Designing a minibinder against POP5

The target is Ribonuclease P/MRP protein subunit POP5 from Chondrichthyes.

Target sequence: MVRFKSRYFLCEIVFENPESRQWMEDKNVFKAVKDAIVQTHGDFGHSCCALRLIVKYLNAYTGIALLRCRKEFYRMLWSALPFITFLENKNQKYPCFFNTLHVGGTIRTSQKFLIQYNRKQLHLLLKDCTTDAERNSIQKSILSCSFKWPKDVHPQHRDDEMEDDDTE

Starting binder sequence: ESVLEKLEEIYENSDDPRVYNFAKTLAELYKEDPEIAKYTIRIGAKRLKHEKSFAPFYEILKEVVDELLKQ

This is the structural model for those sequences.
Amino acid sequence: MVRFKSRYFLCEIVFENPESRQWMEDKNVFKAVKDAIVQTHGDFGHSCCALRLIVKYLNAYTGIALLRCRKEFYRMLWSALPFITFLENKNQKYPCFFNTLHVGGTIRTSQKFLIQYNRKQLHLLLKDCTTDAERNSIQKSILSCSFKWPKDVHPQHRDDEMEDDDTE
Amino acid sequence: ESVLEKLEEIYENSDDPRVYNFAKTLAELYKEDPEIAKYTIRIGAKRLKHEKSFAPFYEILKEVVDELLKQ
């Protein structure tokens, strides 16, 4: 059995108008990333990176996306992301940018980072609390902070993807 | 080195989250692979002359390209 190494990009898609998150779809996220790769790296980028690009996870409520590409060409994806300035839905453009939170070799390390990121954001909110009720609610959220990928992100065995051995 | 320092100066002083994200991403990419970061900067400079949506990034790329040419 042949296994292929992958790289995973944990991204937060930040819209100029936060309500625009409702129009996020796998298709328009994929198109924006693919077009950026082609615009930056041409036909070579399309063949090497964009054809094997997958949107593994997308949550329109949070703006969180997980992108997978082949390890050999992850720098092409990484370099293209800053040039994305909108998502398009039904001929409407919704201004946004991609904030790359984490680049890693496994879905698991991306999950670990997202939990830590969410906990850090909650701690920042805690600094601004003025009431004990607010403080206790945020502290409770920090203690319960967790995240699980939906089953369709990890529905089968690992036969079609290979983890990079990343001891960090 | 001096390109990386320029990128870091830019995002550390920026109030615009788009500029912050753009410069910080280029700085991180430069640390990972300076050659692809330099290529990316050159492509961005070409595109920004003609693309209104990139206007906030024009001054960033102009400064960084000037730094690259000193090498």

All structures here, and every gain or loss in binding, are computed predictions that no measurement has confirmed.

1. What do N21→T and D33→N do to the starting binder? N21, in helix 2, touches target F97 and hydrogen-bonds to the F98 backbone, while loop residue D33 forms a salt bridge with target R75. Prediction: The modelled interface deteriorates sharply. T21 touches target F97 and N99 without the hydrogen bond, and neutral N33 only grazes R75. Either lost polar link could be responsible, and the starting design stays.

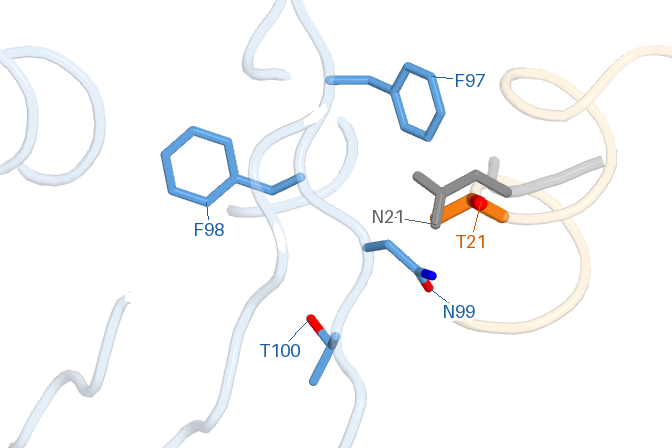
N21→T beside target F97, F98 and N99, with the old side chain in gray, the new one in orange and target residues in blue. Here and below, any dashes link polar atoms that lie close in one sampled model; a bond that most other predictions lack is treated as absent in the text.

2. What happens with I43→R and G44→M in helix 3? Binder I43 just brushes target T40, and G44 hardly reaches target F83. Prediction: Affinity is expected to rise, and both substitutions are carried forward. R43 hydrogen-bonds to the backbone of target Q39 and T40, while M44 lies against Q39, T40 and F83. Added polar bonds and a filled gap probably outweigh the hydrogen bonds that binder Y39 and R47 give up, though neither substitution can be credited alone.

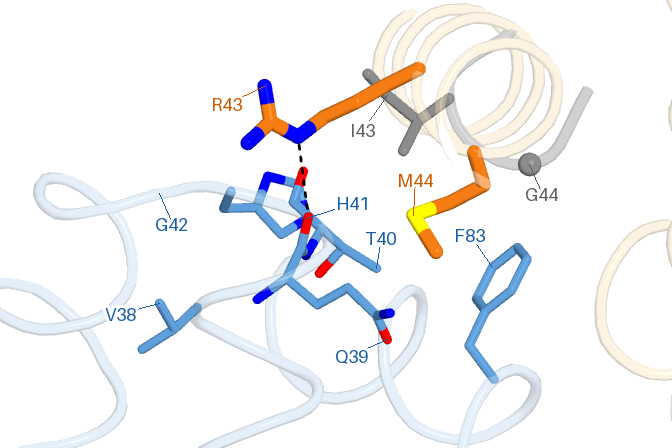
I43→R and G44→M near target Q39, T40 and F83.

3. How does Y39→K fare, replacing a helix 3 ring that rests on target H41? Prediction: It comes out far behind the best design so far. K39 finds no lasting partner, and binder F22 and I36 lose touch with target F83 and H41, respectively. A positive charge one turn from binder R43 may unsettle this patch.

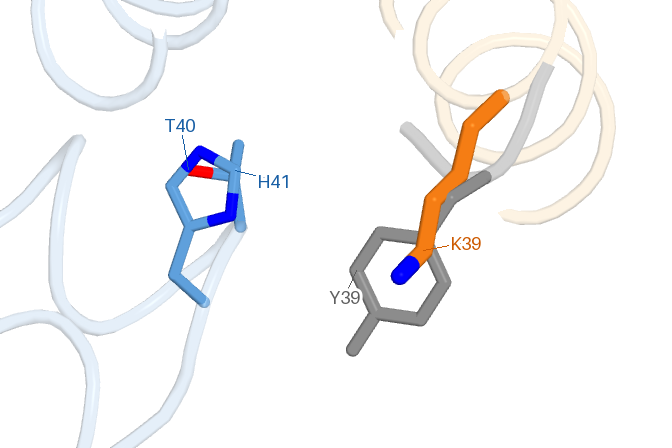
Y39→K beside target T40 and H41.

4. What about L29→N with E32→V in helix 2? L29 sits against target W78 and S79, while E32 hydrogen-bonds to target Y74, pairs with R75 and touches W78. Prediction: The pair is predicted to impair binding severely, and the binder can no longer be placed reliably. There are no new contacts to interpret, but removing both a hydrophobic side chain and a charge partner plausibly weakens this end of the interface.

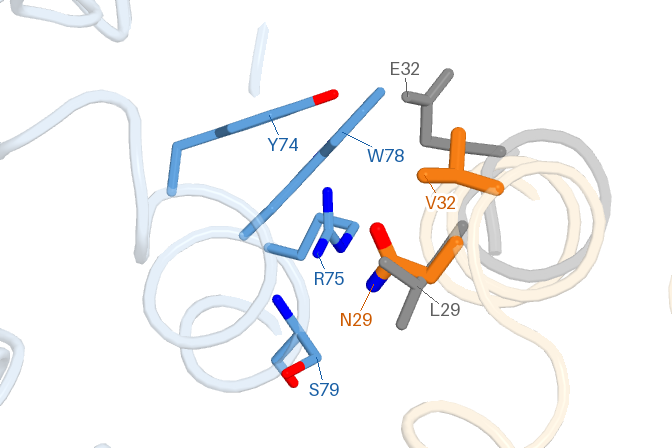
L29→N and E32→V near target Y74, R75, W78 and S79.

5. What follows from R18→V and E28→M, also in helix 2? R18 lies against target F97, and E28 skims target W78. Prediction: Predicted affinity is much lower, and the binder's position is uncertain. Valine's β-branched shape is a poor fit for helices, which may contribute, but no dependable contacts show which substitution is at fault.

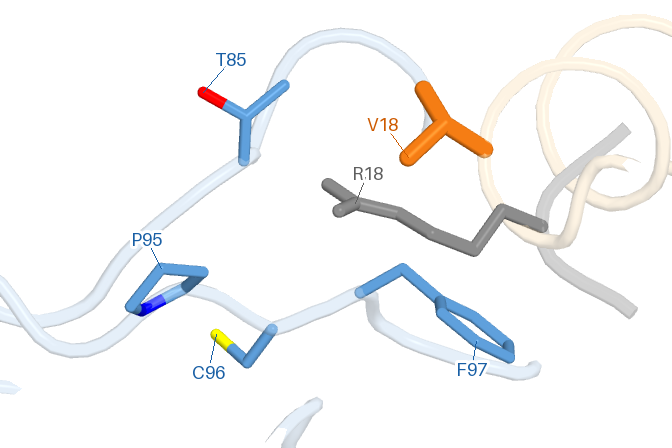
R18→V near target P95, C96 and F97.

6. What is the effect of L26→H, where the helix 2 leucine meets target F83? Prediction: The design comes out behind. H26 touches target P82 instead, binder T40 also loses F83, and the salt bridge from binder D33 to target R75 disappears. A polar ring probably suits this hydrophobic spot less well than leucine.

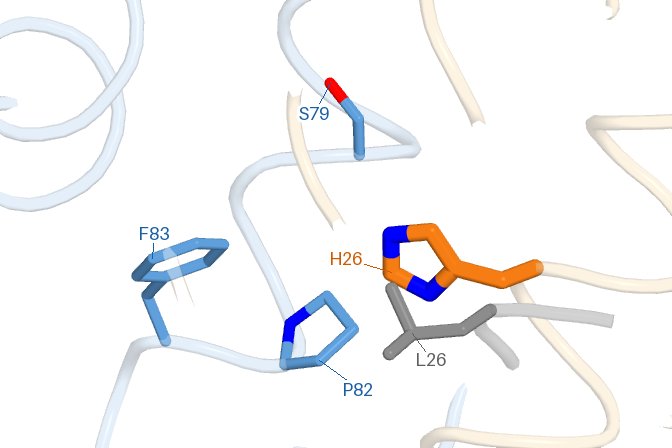
L26→H beside target S79, P82 and F83.

7. How does the binder respond to T40→A and F57→N? Its T40, in helix 3, contacts target T40, S79 and F83, and its F57, in helix 4, touches target T85. Prediction: The substitutions are expected to reduce affinity. A40 only grazes target S79 and F83, and N57 makes no consistent contact. Both side chains are smaller, so lost packing is the likely cause.

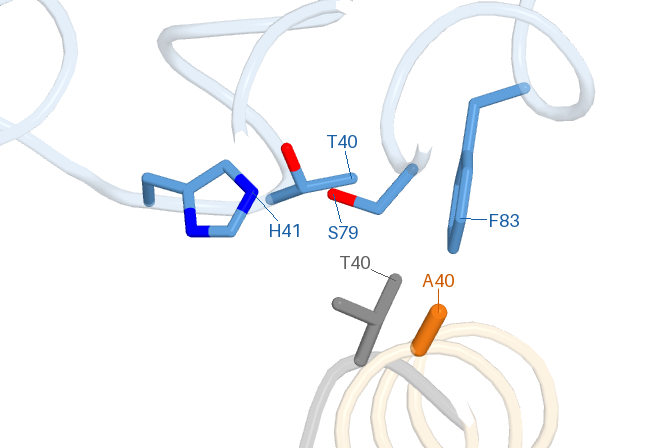
Binder T40→A near target T40, H41, S79 and F83.

8. What comes of N21→Q with F22→M in helix 2? N21 touches target F97 and bonds to the F98 backbone, and F22 covers target P82 and F83. Prediction: The modelled interface deteriorates greatly. The longer Q21 keeps F97 but hydrogen-bonds to target N99 instead, while M22 retains both partners. Binder D33 also loses its salt bridge. The displaced hydrogen bond, the missing ring or both may spoil the fit.

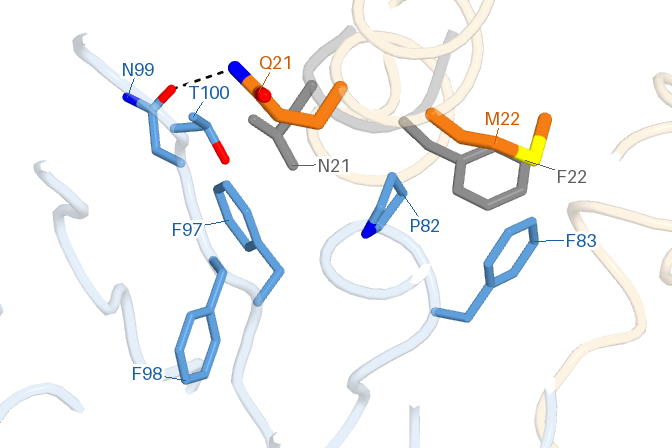
N21→Q and F22→M near target P82, F83, F97, F98 and N99.

9. Where do R47→T and F57→Y lead? R47, in helix 3, makes only glancing contact with target Q39, and F57 rests on target T85. Prediction: Predicted affinity is far lower. T47 remains marginal, Y57 leaves T85 and just brushes target F97, and binder F22 loses target F83. The added hydroxyl may displace the ring, although the threonine's share is unknown.

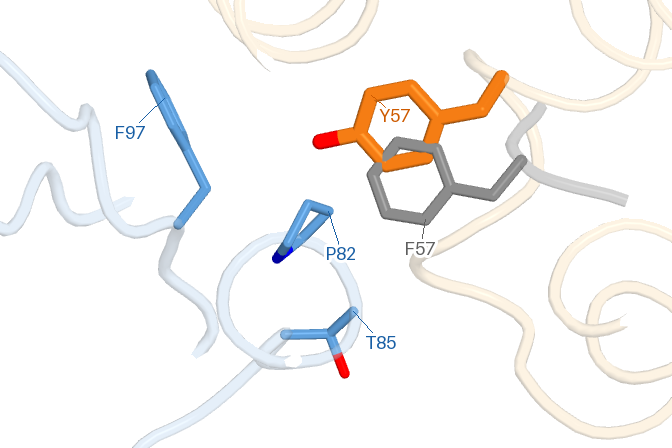
F57→Y near target P82, T85 and F97.

10. What does S53→R do at a helix 4 position with no regular target partner? Prediction: The modelled interface improves, and this becomes the best design so far. R53 hydrogen-bonds to target Q39, T85 and the F83 backbone, and also lies against T85. Arginine's length and multiple hydrogen-bond donors probably let it join polar groups that serine cannot reach.

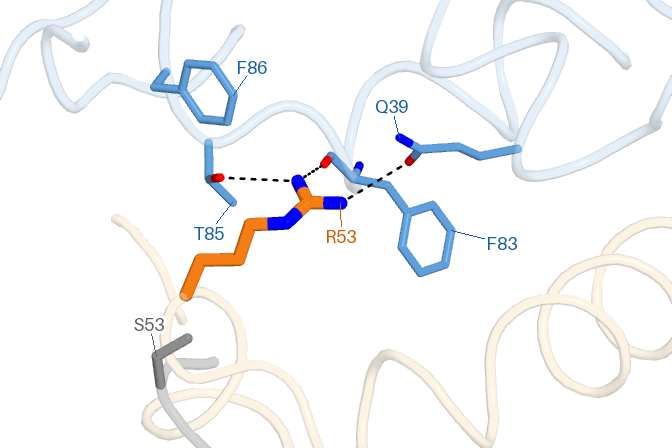
S53→R beside target Q39, F83 and T85.

11. What changes with Y39→T and M44→Q in helix 3? Y39 touches target H41, and M44 contacts target Q39, T40 and F83. Prediction: Predicted affinity is about the same, and neither substitution is kept. T39 makes only faint contact, while Q44 keeps target Q39 and F83 and hydrogen-bonds to target T40. That bond may offset lost packing, and the ring at 39 seems dispensable in this combination.

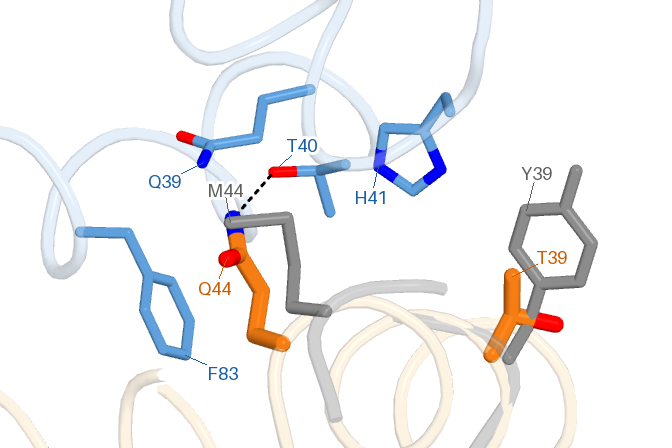
Y39→T and M44→Q near target Q39, T40, H41 and F83.

12. How does F22→M fare alongside R47→K? F22 sits on target P82 and F83, and R47 now rests against target Q39. Prediction: The pair comes out behind. Both new side chains keep those partners, but binder R53 loses its bond to target Q39. F22→M also appears in design 8, hinting that flexible methionine fits less well than the ring, though neither design isolates it.

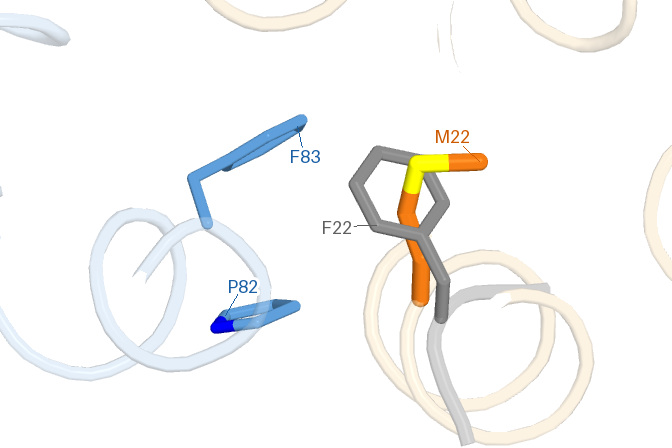
F22→M beside target P82 and F83.

13. What happens when R18→Y puts a ring where arginine meets target F97? Prediction: It is predicted to impair binding. Y18 touches target C96 and F97 and hydrogen-bonds to the backbone of P95 and C96. Elsewhere, binder R43 loses target H41, and R53 its bond to target Q39. The ring may gain its local contacts by shifting the rest of the binder.

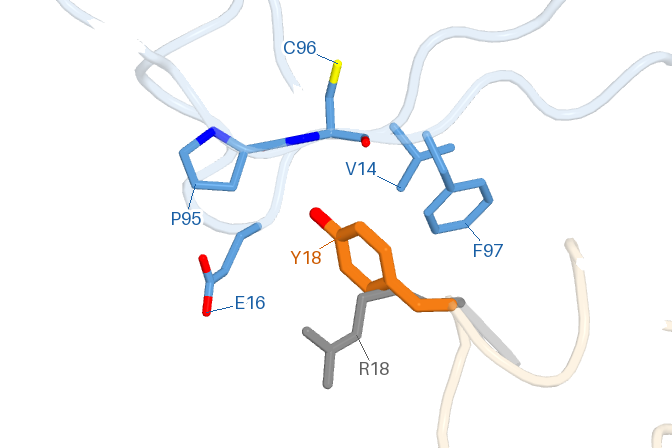
R18→Y near target P95, C96 and F97.

14. And R18→L with E32→D? R18 touches target F97, while E32 bonds to target Y74 and contacts R75 and W78. Prediction: The modelled interface is essentially level with the best design so far, which is retained. L18 meets target T85 instead, and D32 keeps Y74 and W78 while forming a salt bridge with R75. The shorter acid appears able to do the same job, though one substitution could be masking the other's effect.

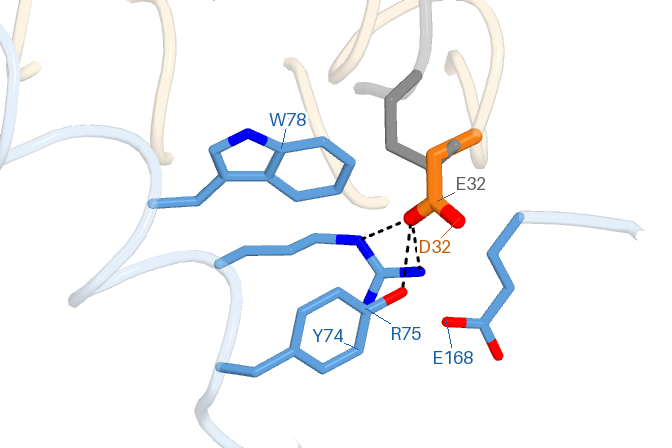
E32→D beside target Y74, R75 and W78.

15. What difference does F22→Y make, adding a hydroxyl to the ring against target P82 and F83? Prediction: It is expected to reduce affinity greatly. Y22 keeps both partners, but binder R53 loses its bonds to target Q39 and the F83 backbone, and binder E32 lies near the like-charged target E168. This snug, nonpolar site probably has little room for a hydroxyl.

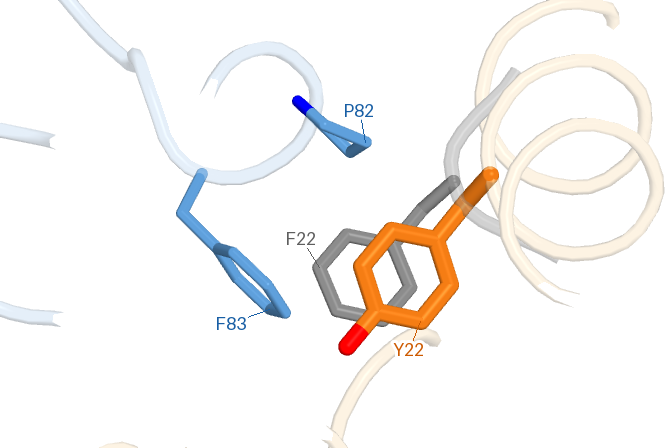
F22→Y beside target P82 and F83.

16. What results from R18→F with F22→V? R18 contacts target F97, and F22 spans target P82 and F83. Prediction: The design falls far behind in the prediction. F18 touches target T85 and F97, but V22 reaches only P82, and binder L48 also loses F83. Poorer coverage of F83 is a likely cause, although the ring at 18 may contribute.

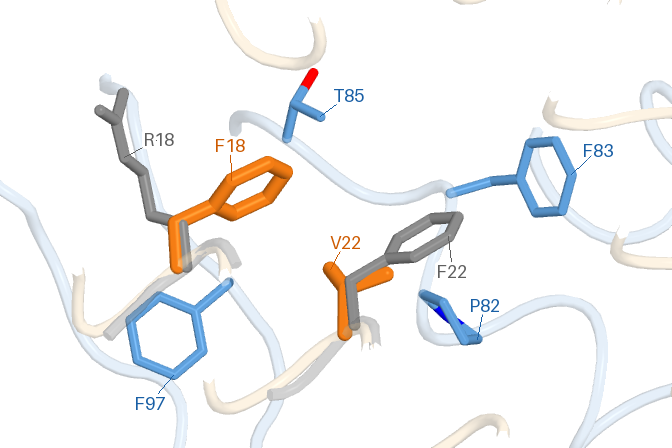
R18→F and F22→V near target P82, F83, T85 and F97.

17. How does the charge reversal R47→D play out where arginine leans on target Q39? Prediction: Predicted affinity is roughly unchanged, and R47 stays. D47 hydrogen-bonds to Q39, as does binder E51. Glutamine is neutral and can both donate and accept hydrogen bonds, which may explain why either charge is tolerated beside it.

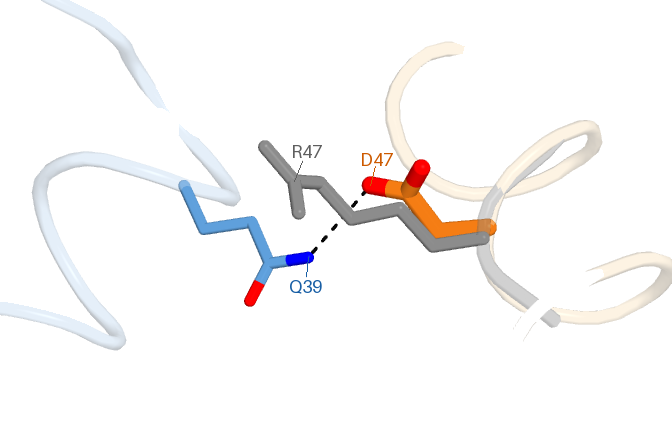
R47→D beside target Q39.

18. What does I36→F do in helix 3, where isoleucine sits against target H41 and R75? Prediction: The modelled interface deteriorates markedly. F36 keeps both and adds target M76, but binder E32 loses target W78, and binder T40 loses target T40 and F83. The bulkier ring probably wedges its neighbours away from the target.

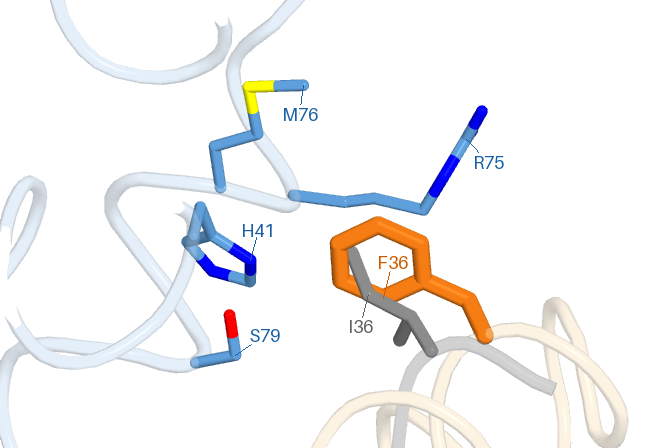
I36→F near target H41, R75 and M76.

The best design overall is design 10, which carries I43→R, G44→M and S53→R. It comes out far ahead of the starting binder in the prediction, and its interface is modelled with confidence.

Final binder sequence: ESVLEKLEEIYENSDDPRVYNFAKTLAELYKEDPEIAKYTIRRMAKRLKHEKRFAPFYEILKEVVDELLKQ

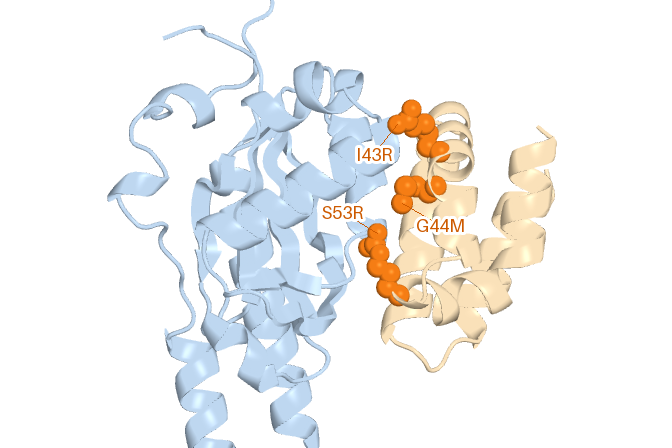
The final complex, with the target in pale blue, the binder in pale orange and the side chains that differ from the start as orange spheres.

What does this target want from a binder? The predictions favor close, largely nonpolar packing around target P82 and F83, with phenylalanine at binder position 22 and leucine at 26, supported by T40, M44, L48 and F54. At the neighbouring patch of target Q39, T40 and T85, they favor long side chains that reach polar groups: arginine at 53, and arginine at 43 together with methionine at 44, where glutamine is tolerated in one pairing. Position 47 accepts either arginine or aspartate.

Around target H41, Y74, R75 and W78, the favored binder has leucine at 29, acids at 32 and 33, and isoleucine at 36. At target F97 and F98, it keeps R18 and the backbone hydrogen bond from N21. The evidence for 21, 29, 32, 33 and 40 comes only from paired substitutions and is less certain.

The predictions argue against tyrosine at 18 or 22, histidine at 26, phenylalanine at 36 and lysine at 39, and more tentatively against any other replacement of F22 or F57. They favor new contacts that leave the rest of the interface largely in place.